Scientist: The target is the sulfur carrier protein ThiS from Rhodobacterales: MTIVIELPATLRPYASGESRVALDGQDSFGEALDALVTRHPRLRKRLLTSSGAIYDFVGVFLNDRRLARDDMPDLTLADGDVVSFVPAMAGG

The starting binder is a nanobody, numbered sequentially along its chain: QVQLVESGGGLVQAGGSLRLSCAASRRISSLGGMAWFRQAPGKEREFVAKIKFWIASTTYGDSVKGRFTISRDKGKNTVYLQMDSLKPEDTAVYYCAAASADDDDDDDYALDYWGQGTQVTVSS

Where do they meet?

Colleague: All structures and binding outcomes here are computed rather than measured. The nanobody's CDR1 lies against target Asp70 and Pro73, and its framework reaches target Asp74. CDR2 sits between the target helix carrying Gly30 to Asp34 and the loop around Gly52. CDR3 hydrogen-bonds to target Thr49, Ser50 and Ser51. Each trial is compared with the reference, the best design so far.

Scientist: With Gly32Ser in CDR1 and Asp104Asn in CDR3, is binding stronger or weaker?

Colleague: Weaker, by prediction. Ser32 hydrogen-bonds to target Ser51, which glycine only grazed. But Asn104 gives up the aspartate's hydrogen bond to the target Ser50 backbone and its packing on target Tyr55. Binder Ile55 and Ser100 also lose contacts, and neither substitution can be blamed alone.

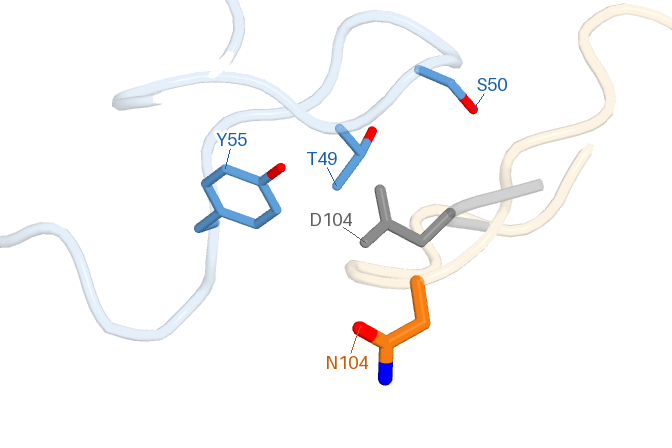
Asp104Asn near target Thr49, Ser50 and Tyr55, with the old side chain gray, the new one orange and target residues blue. Here and below, any dashes link polar atoms that lie close in one sampled model; the text counts only contacts that most of the models share.

Scientist: What does Ala56Gln, in CDR2, do to the interaction?

Colleague: It is predicted to loosen it. Alanine packs on target Gly30 and Glu31, with a backbone hydrogen bond to Gly30. Glutamine reaches target Ser28 but keeps only the Gly30 packing. A long side chain may fit poorly against this helix.

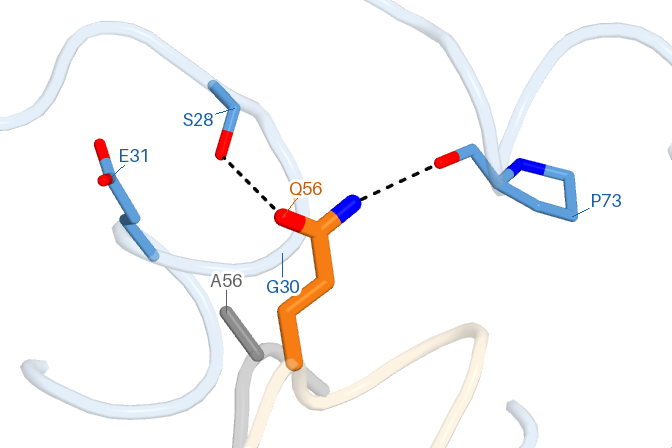
Ala56Gln with target Ser28, Gly30 and Glu31.

Scientist: What would Asp104Leu mean for target engagement?

Colleague: Probably weaker engagement. Leucine packs on target Thr49 and Tyr55, but its side chain cannot hydrogen-bond to target Ser50. In this design, the added packing apparently doesn't replace that bond.

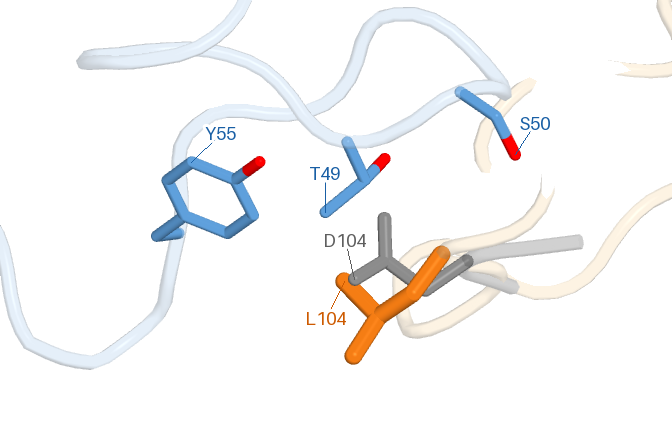
Asp104Leu with target Thr49, Ser50 and Tyr55.

Scientist: Will the target be bound less tightly after Ala101Gly, in CDR3?

Colleague: Yes, far less tightly in the prediction, with no reliable pose. Alanine's backbone hydrogen-bonds to target Thr49 and Ser51. Glycine has the same backbone groups, so its extra flexibility may be what unsettles the loop.

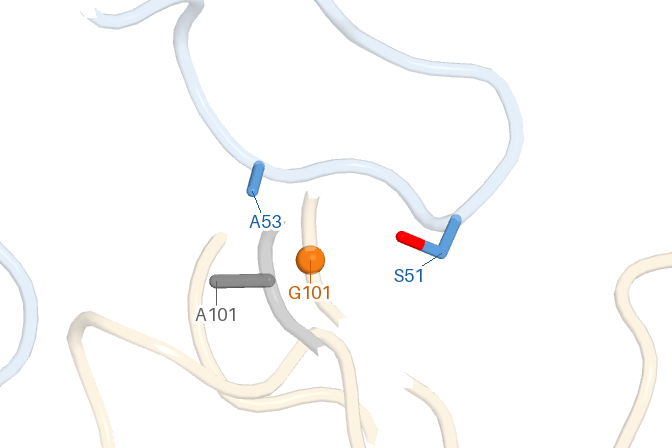
Ala101Gly with target Ser51 and Ala53.

Scientist: How would binding shift with Ser29Arg, in CDR1?

Colleague: It would likely weaken greatly. Serine packs against target Asp70 and hydrogen-bonds to it, whereas the arginine variant finds no convincing placement. Although its charge complements Asp70, arginine may be too big for the spot.

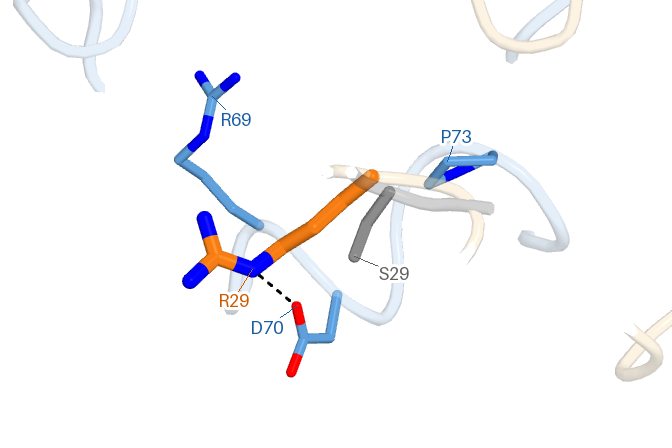
Ser29Arg with target Arg69, Asp70 and Pro73.

Scientist: Does Ile55Arg, in CDR2, leave binding better or worse than the reference?

Colleague: Worse, as modelled. Isoleucine packs on target Leu33, Asp34 and Gly52. Arginine trades Gly52 for Leu48 and forms a salt bridge with Asp34, but approaches the target's positive Arg44. Binder Ala56 also loses its backbone bond. Repulsion and a disturbed fit may outweigh the salt bridge.

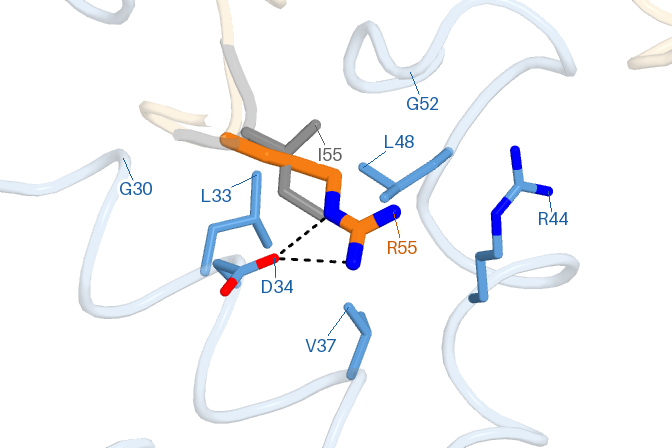
Ile55Arg with target Leu33, Asp34, Arg44 and Leu48.

Scientist: Is the Gly33Tyr variant, altered in CDR1, a stronger or weaker binder?

Colleague: Stronger, by prediction, and it becomes the reference. Glycine has no lasting target contact, while tyrosine packs on target Ser51. The ring plausibly fills unused space, although binder Ile55 slips off target Gly52.

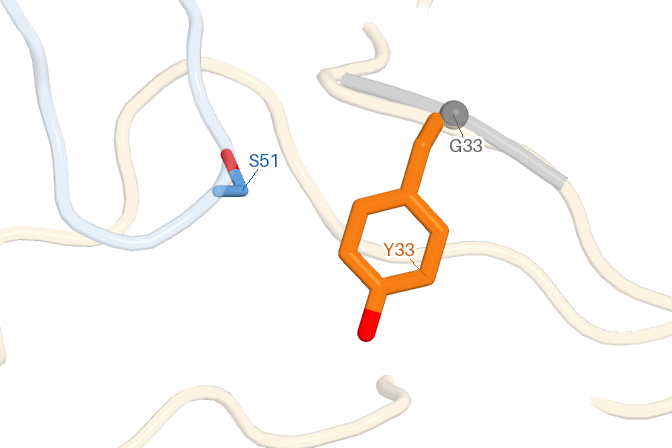
Gly33Tyr with target Ser51.

Scientist: Say what Trp54Ser, in CDR2, does to the interaction.

Colleague: It is expected to loosen it drastically. Tryptophan packs on target Gly52, Ala53, Ile54, Arg69, Met72 and Pro73. Serine is too small and polar to cover that largely nonpolar patch, which probably explains why no dependable pose emerges.

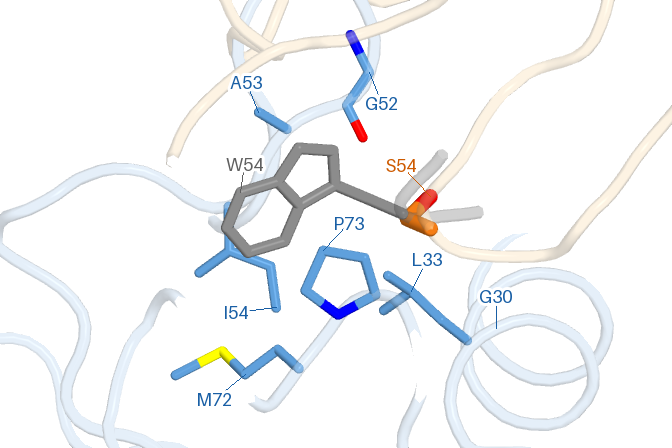
Trp54Ser, laid onto the earlier design's pose, with target Ala53, Ile54, Met72 and Pro73.

Scientist: Predict the consequence of Tyr109Ala, in CDR3.

Colleague: Probably no change in engagement, so the reference stays. Neither side chain holds a contact with the target. Binder Ile55 picks up target Leu48, without evident benefit.

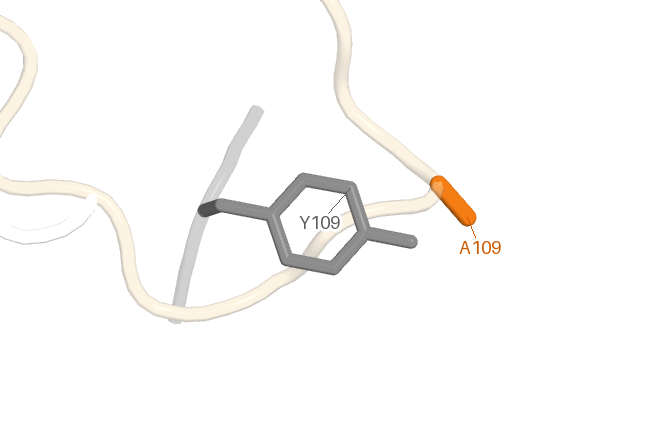
Tyr109Ala, with the old binder laid onto the new pose and no target residue close enough to draw.

Scientist: Will binding be less tight after Gly32Asn with Tyr109Ile?

Colleague: Yes, much less, the prediction says, and the pose becomes uncertain. Gly32 skims target Ser51 and Ala53, so asparagine may crowd them. Position 109 tolerated alanine, but isoleucine there could still contribute to the loss.

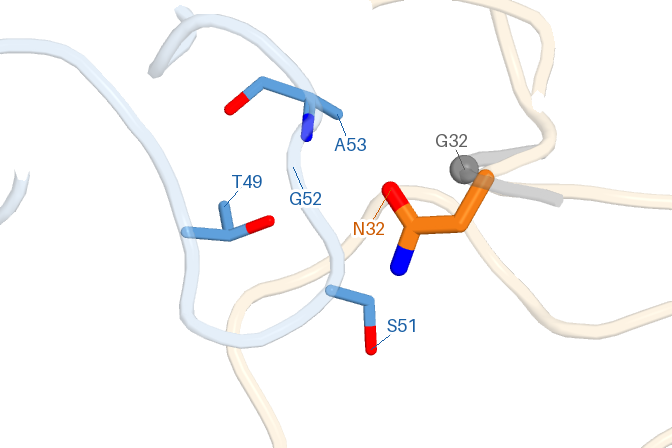
Gly32Asn with target Thr49, Ser51, Gly52 and Ala53.

Scientist: How would binding shift with Gly32Ala plus Asp108Pro, in CDR3?

Colleague: It would probably not shift. Ala32 packs on target Ser51, and position 108 stays clear of the target. Binder Ile55 gains packing, but binder Ser100 and Ala101 lose backbone bonds to target Ser51 and Thr49, and binder Asp102 nears the like-charged target Asp56. Gains and losses may cancel.

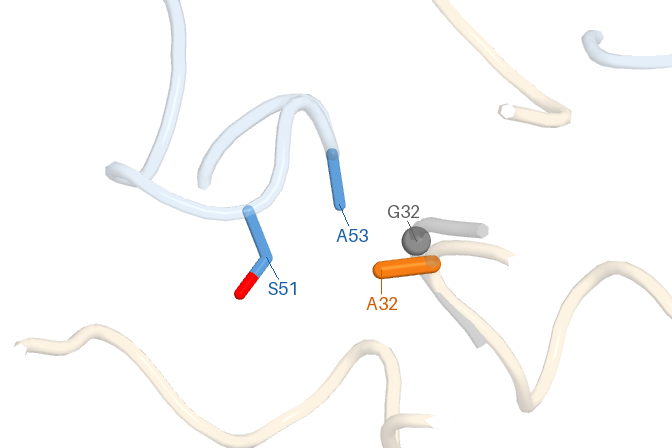
Gly32Ala with target Ser51 and Ala53.

Scientist: Is Ala101Ser better or worse than the reference?

Colleague: Neither; predicted binding is about equal. Serine keeps the backbone bond to target Thr49 and adds one to target Ser51, which alanine lacks in this reference. Another small side chain seems to serve just as well.

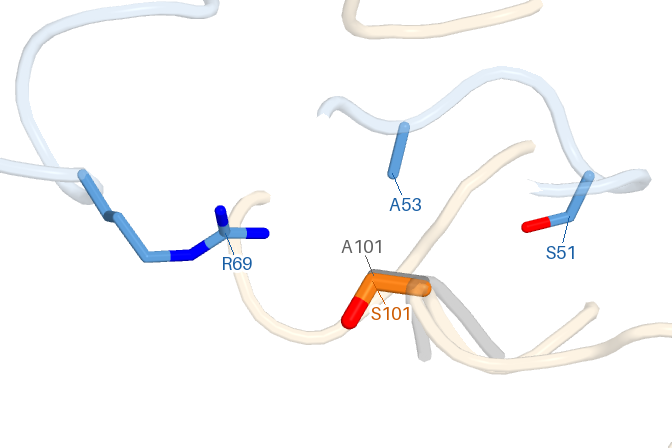
Ala101Ser with target Ser51, Ala53 and Arg69.

Scientist: Stronger or weaker for Trp54Met with Asp108Gln?

Colleague: Weaker, as computed. Methionine keeps target Ala53, Ile54 and Met72 and reaches Phe29, but drops Gly52, Arg69 and Pro73. Gln108 makes no lasting contact. Losing the broad ring is the likelier cause, though this pair doesn't isolate it.

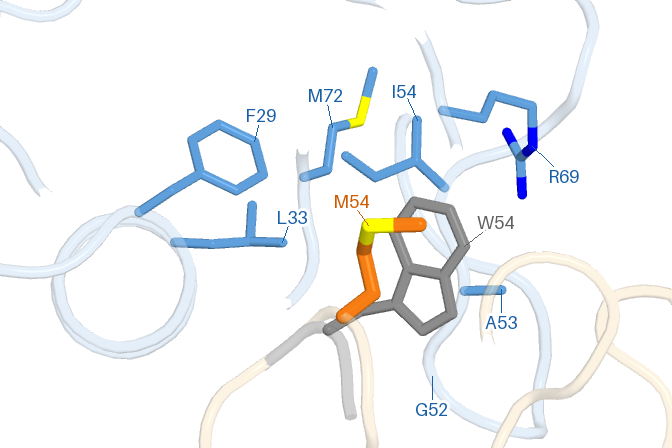
Trp54Met with target Phe29, Ala53, Ile54 and Met72.

Scientist: What do Ala56Gly and Ala101Asp together do to the interaction?

Colleague: They are predicted to loosen it severely, leaving no trustworthy pose. The alanines had backbone bonds to target Gly30 and Thr49, respectively. Glycine may make CDR2 too flexible, or aspartate may put a charge where it fits badly; either could be responsible.

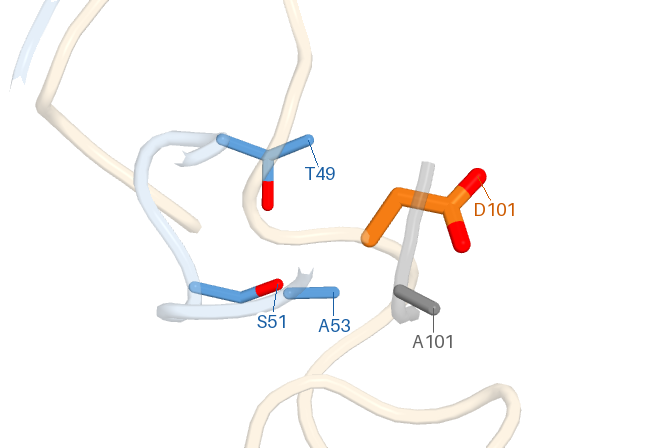
Ala101Asp, laid onto the earlier design's pose, with target Thr49, Ser51 and Ala53.

Scientist: What follows for engagement from Asp103Gly, in CDR3?

Colleague: Probably no change. Aspartate bonds to target Ser50 through its backbone, and so does glycine, which suggests the side chain is dispensable in this reference.

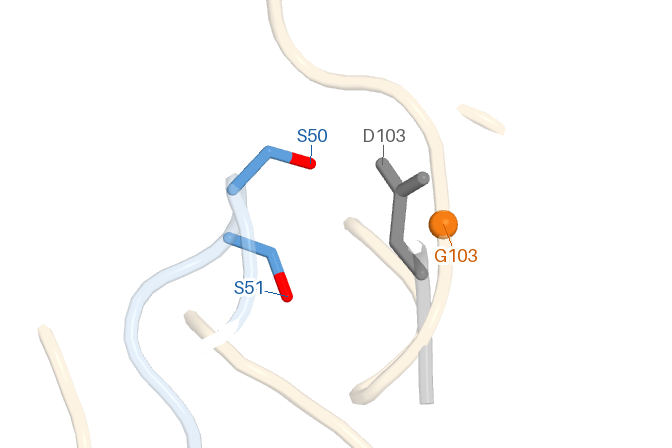
Asp103Gly with target Ser50 and Ser51.

Scientist: Will the target be held less tightly after Ala101Pro?

Colleague: No, about equally tightly by prediction, so it isn't kept. Proline retains the backbone bond to target Thr49 and adds one to target Ser51, while binder Lys52 and Ile55 gain packing. Tolerance of proline fits the idea that glycine was too flexible here.

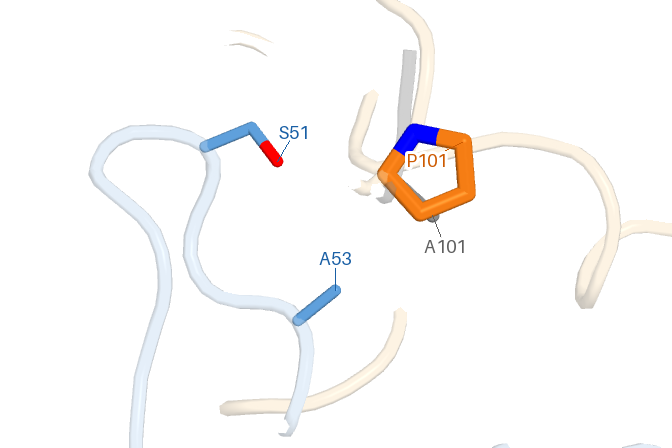
Ala101Pro with target Ser51 and Ala53.

Scientist: How would binding shift if the binder took on Ala56Pro?

Colleague: It would probably strengthen, making this the reference. Proline still packs on target Gly30, but loses the backbone bond to it and the packing on target Glu31. Meanwhile, binder Ser29 gains packing and a backbone bond with target Arg69. Proline may stiffen CDR2 in a useful shape, and the lost bond alone seems unlikely to explain glutamine's result.

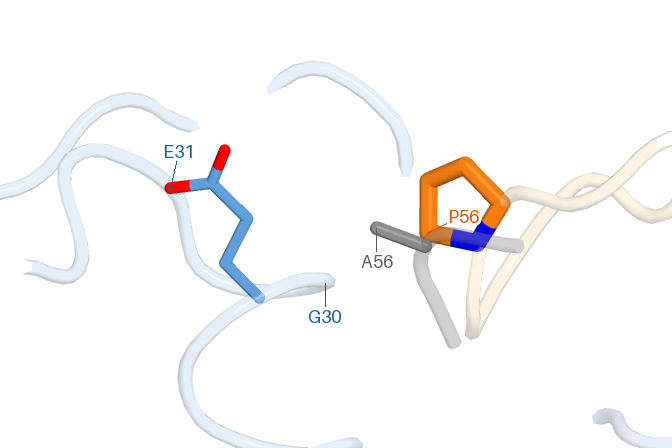
Ala56Pro with target Gly30 and Glu31.

Scientist: Does Lys52Glu, in CDR2, with Asp104His leave binding better or worse?

Colleague: Better, as predicted, and both are kept. The contacts don't explain it. Neither new residue touches the target steadily, and in the reference neither did Lys52, while Asp104 only brushed target Ser50. Binder Ala101 and Asp103 lose backbone bonds to target Ser51 and Ser50, and binder Asp102 nears target Asp56. Lys52 began close to target Arg44, so reversing its charge might help, but neither substitution is tested alone.

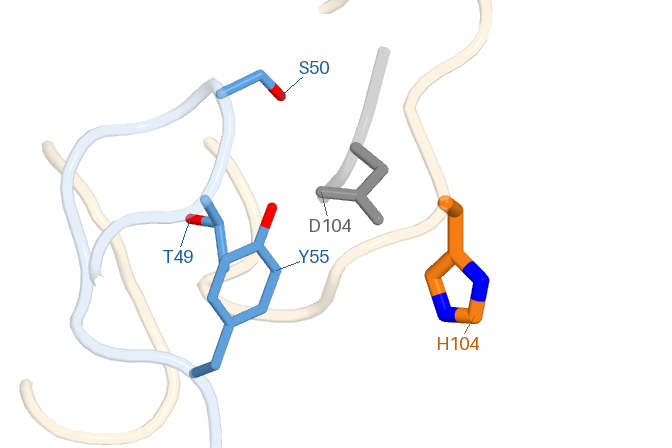
Asp104His with target Thr49, Ser50 and Tyr55.

Scientist: Which design is best overall?

Colleague: That one, carrying Gly33Tyr, Lys52Glu, Ala56Pro and Asp104His. Its modelled interface is confident, and its predicted binding is far better than at the start. Its sequence is: QVQLVESGGGLVQAGGSLRLSCAASRRISSLGYMAWFRQAPGKEREFVAKIEFWIPSTTYGDSVKGRFTISRDKGKNTVYLQMDSLKPEDTAVYYCAAASADDHDDDDYALDYWGQGTQVTVSS

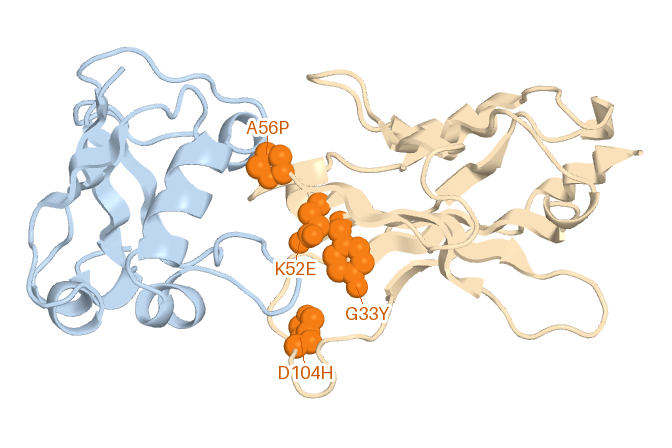
The whole final complex, with the target pale blue, the binder pale orange and side chains that differ from the start as orange spheres.

Scientist: So what does this target want from a binder?

Colleague: The predictions favor a broad aromatic side chain at binder position 54, over the patch around target Ile54, Met72 and Pro73. Beside it they favor hydrophobic Ile55 against target Leu33, and compact, rigid Pro56 against target Gly30. In CDR1, Tyr33 covers target Ser51, while small, polar Ser29 bonds to target Arg69 and Asp70. Binder Arg27 and Arg72 form salt bridges with target Asp70 and Asp74, though neither is varied here.

CDR3 holds the target's loop at Thr49 and Ser51 through its backbone, with alanine, serine or proline all acceptable at binder position 101. Glu52 and His104 are favored as a pair, for unclear reasons.

In the binder, the predictions argue against shrinking Trp54, arginine at 29 or 55, glutamine at 56 and glycine at 101. Less certainly, they disfavor anything larger than alanine at 32. An extra hydrogen bond or salt bridge is no guarantee of better predicted binding.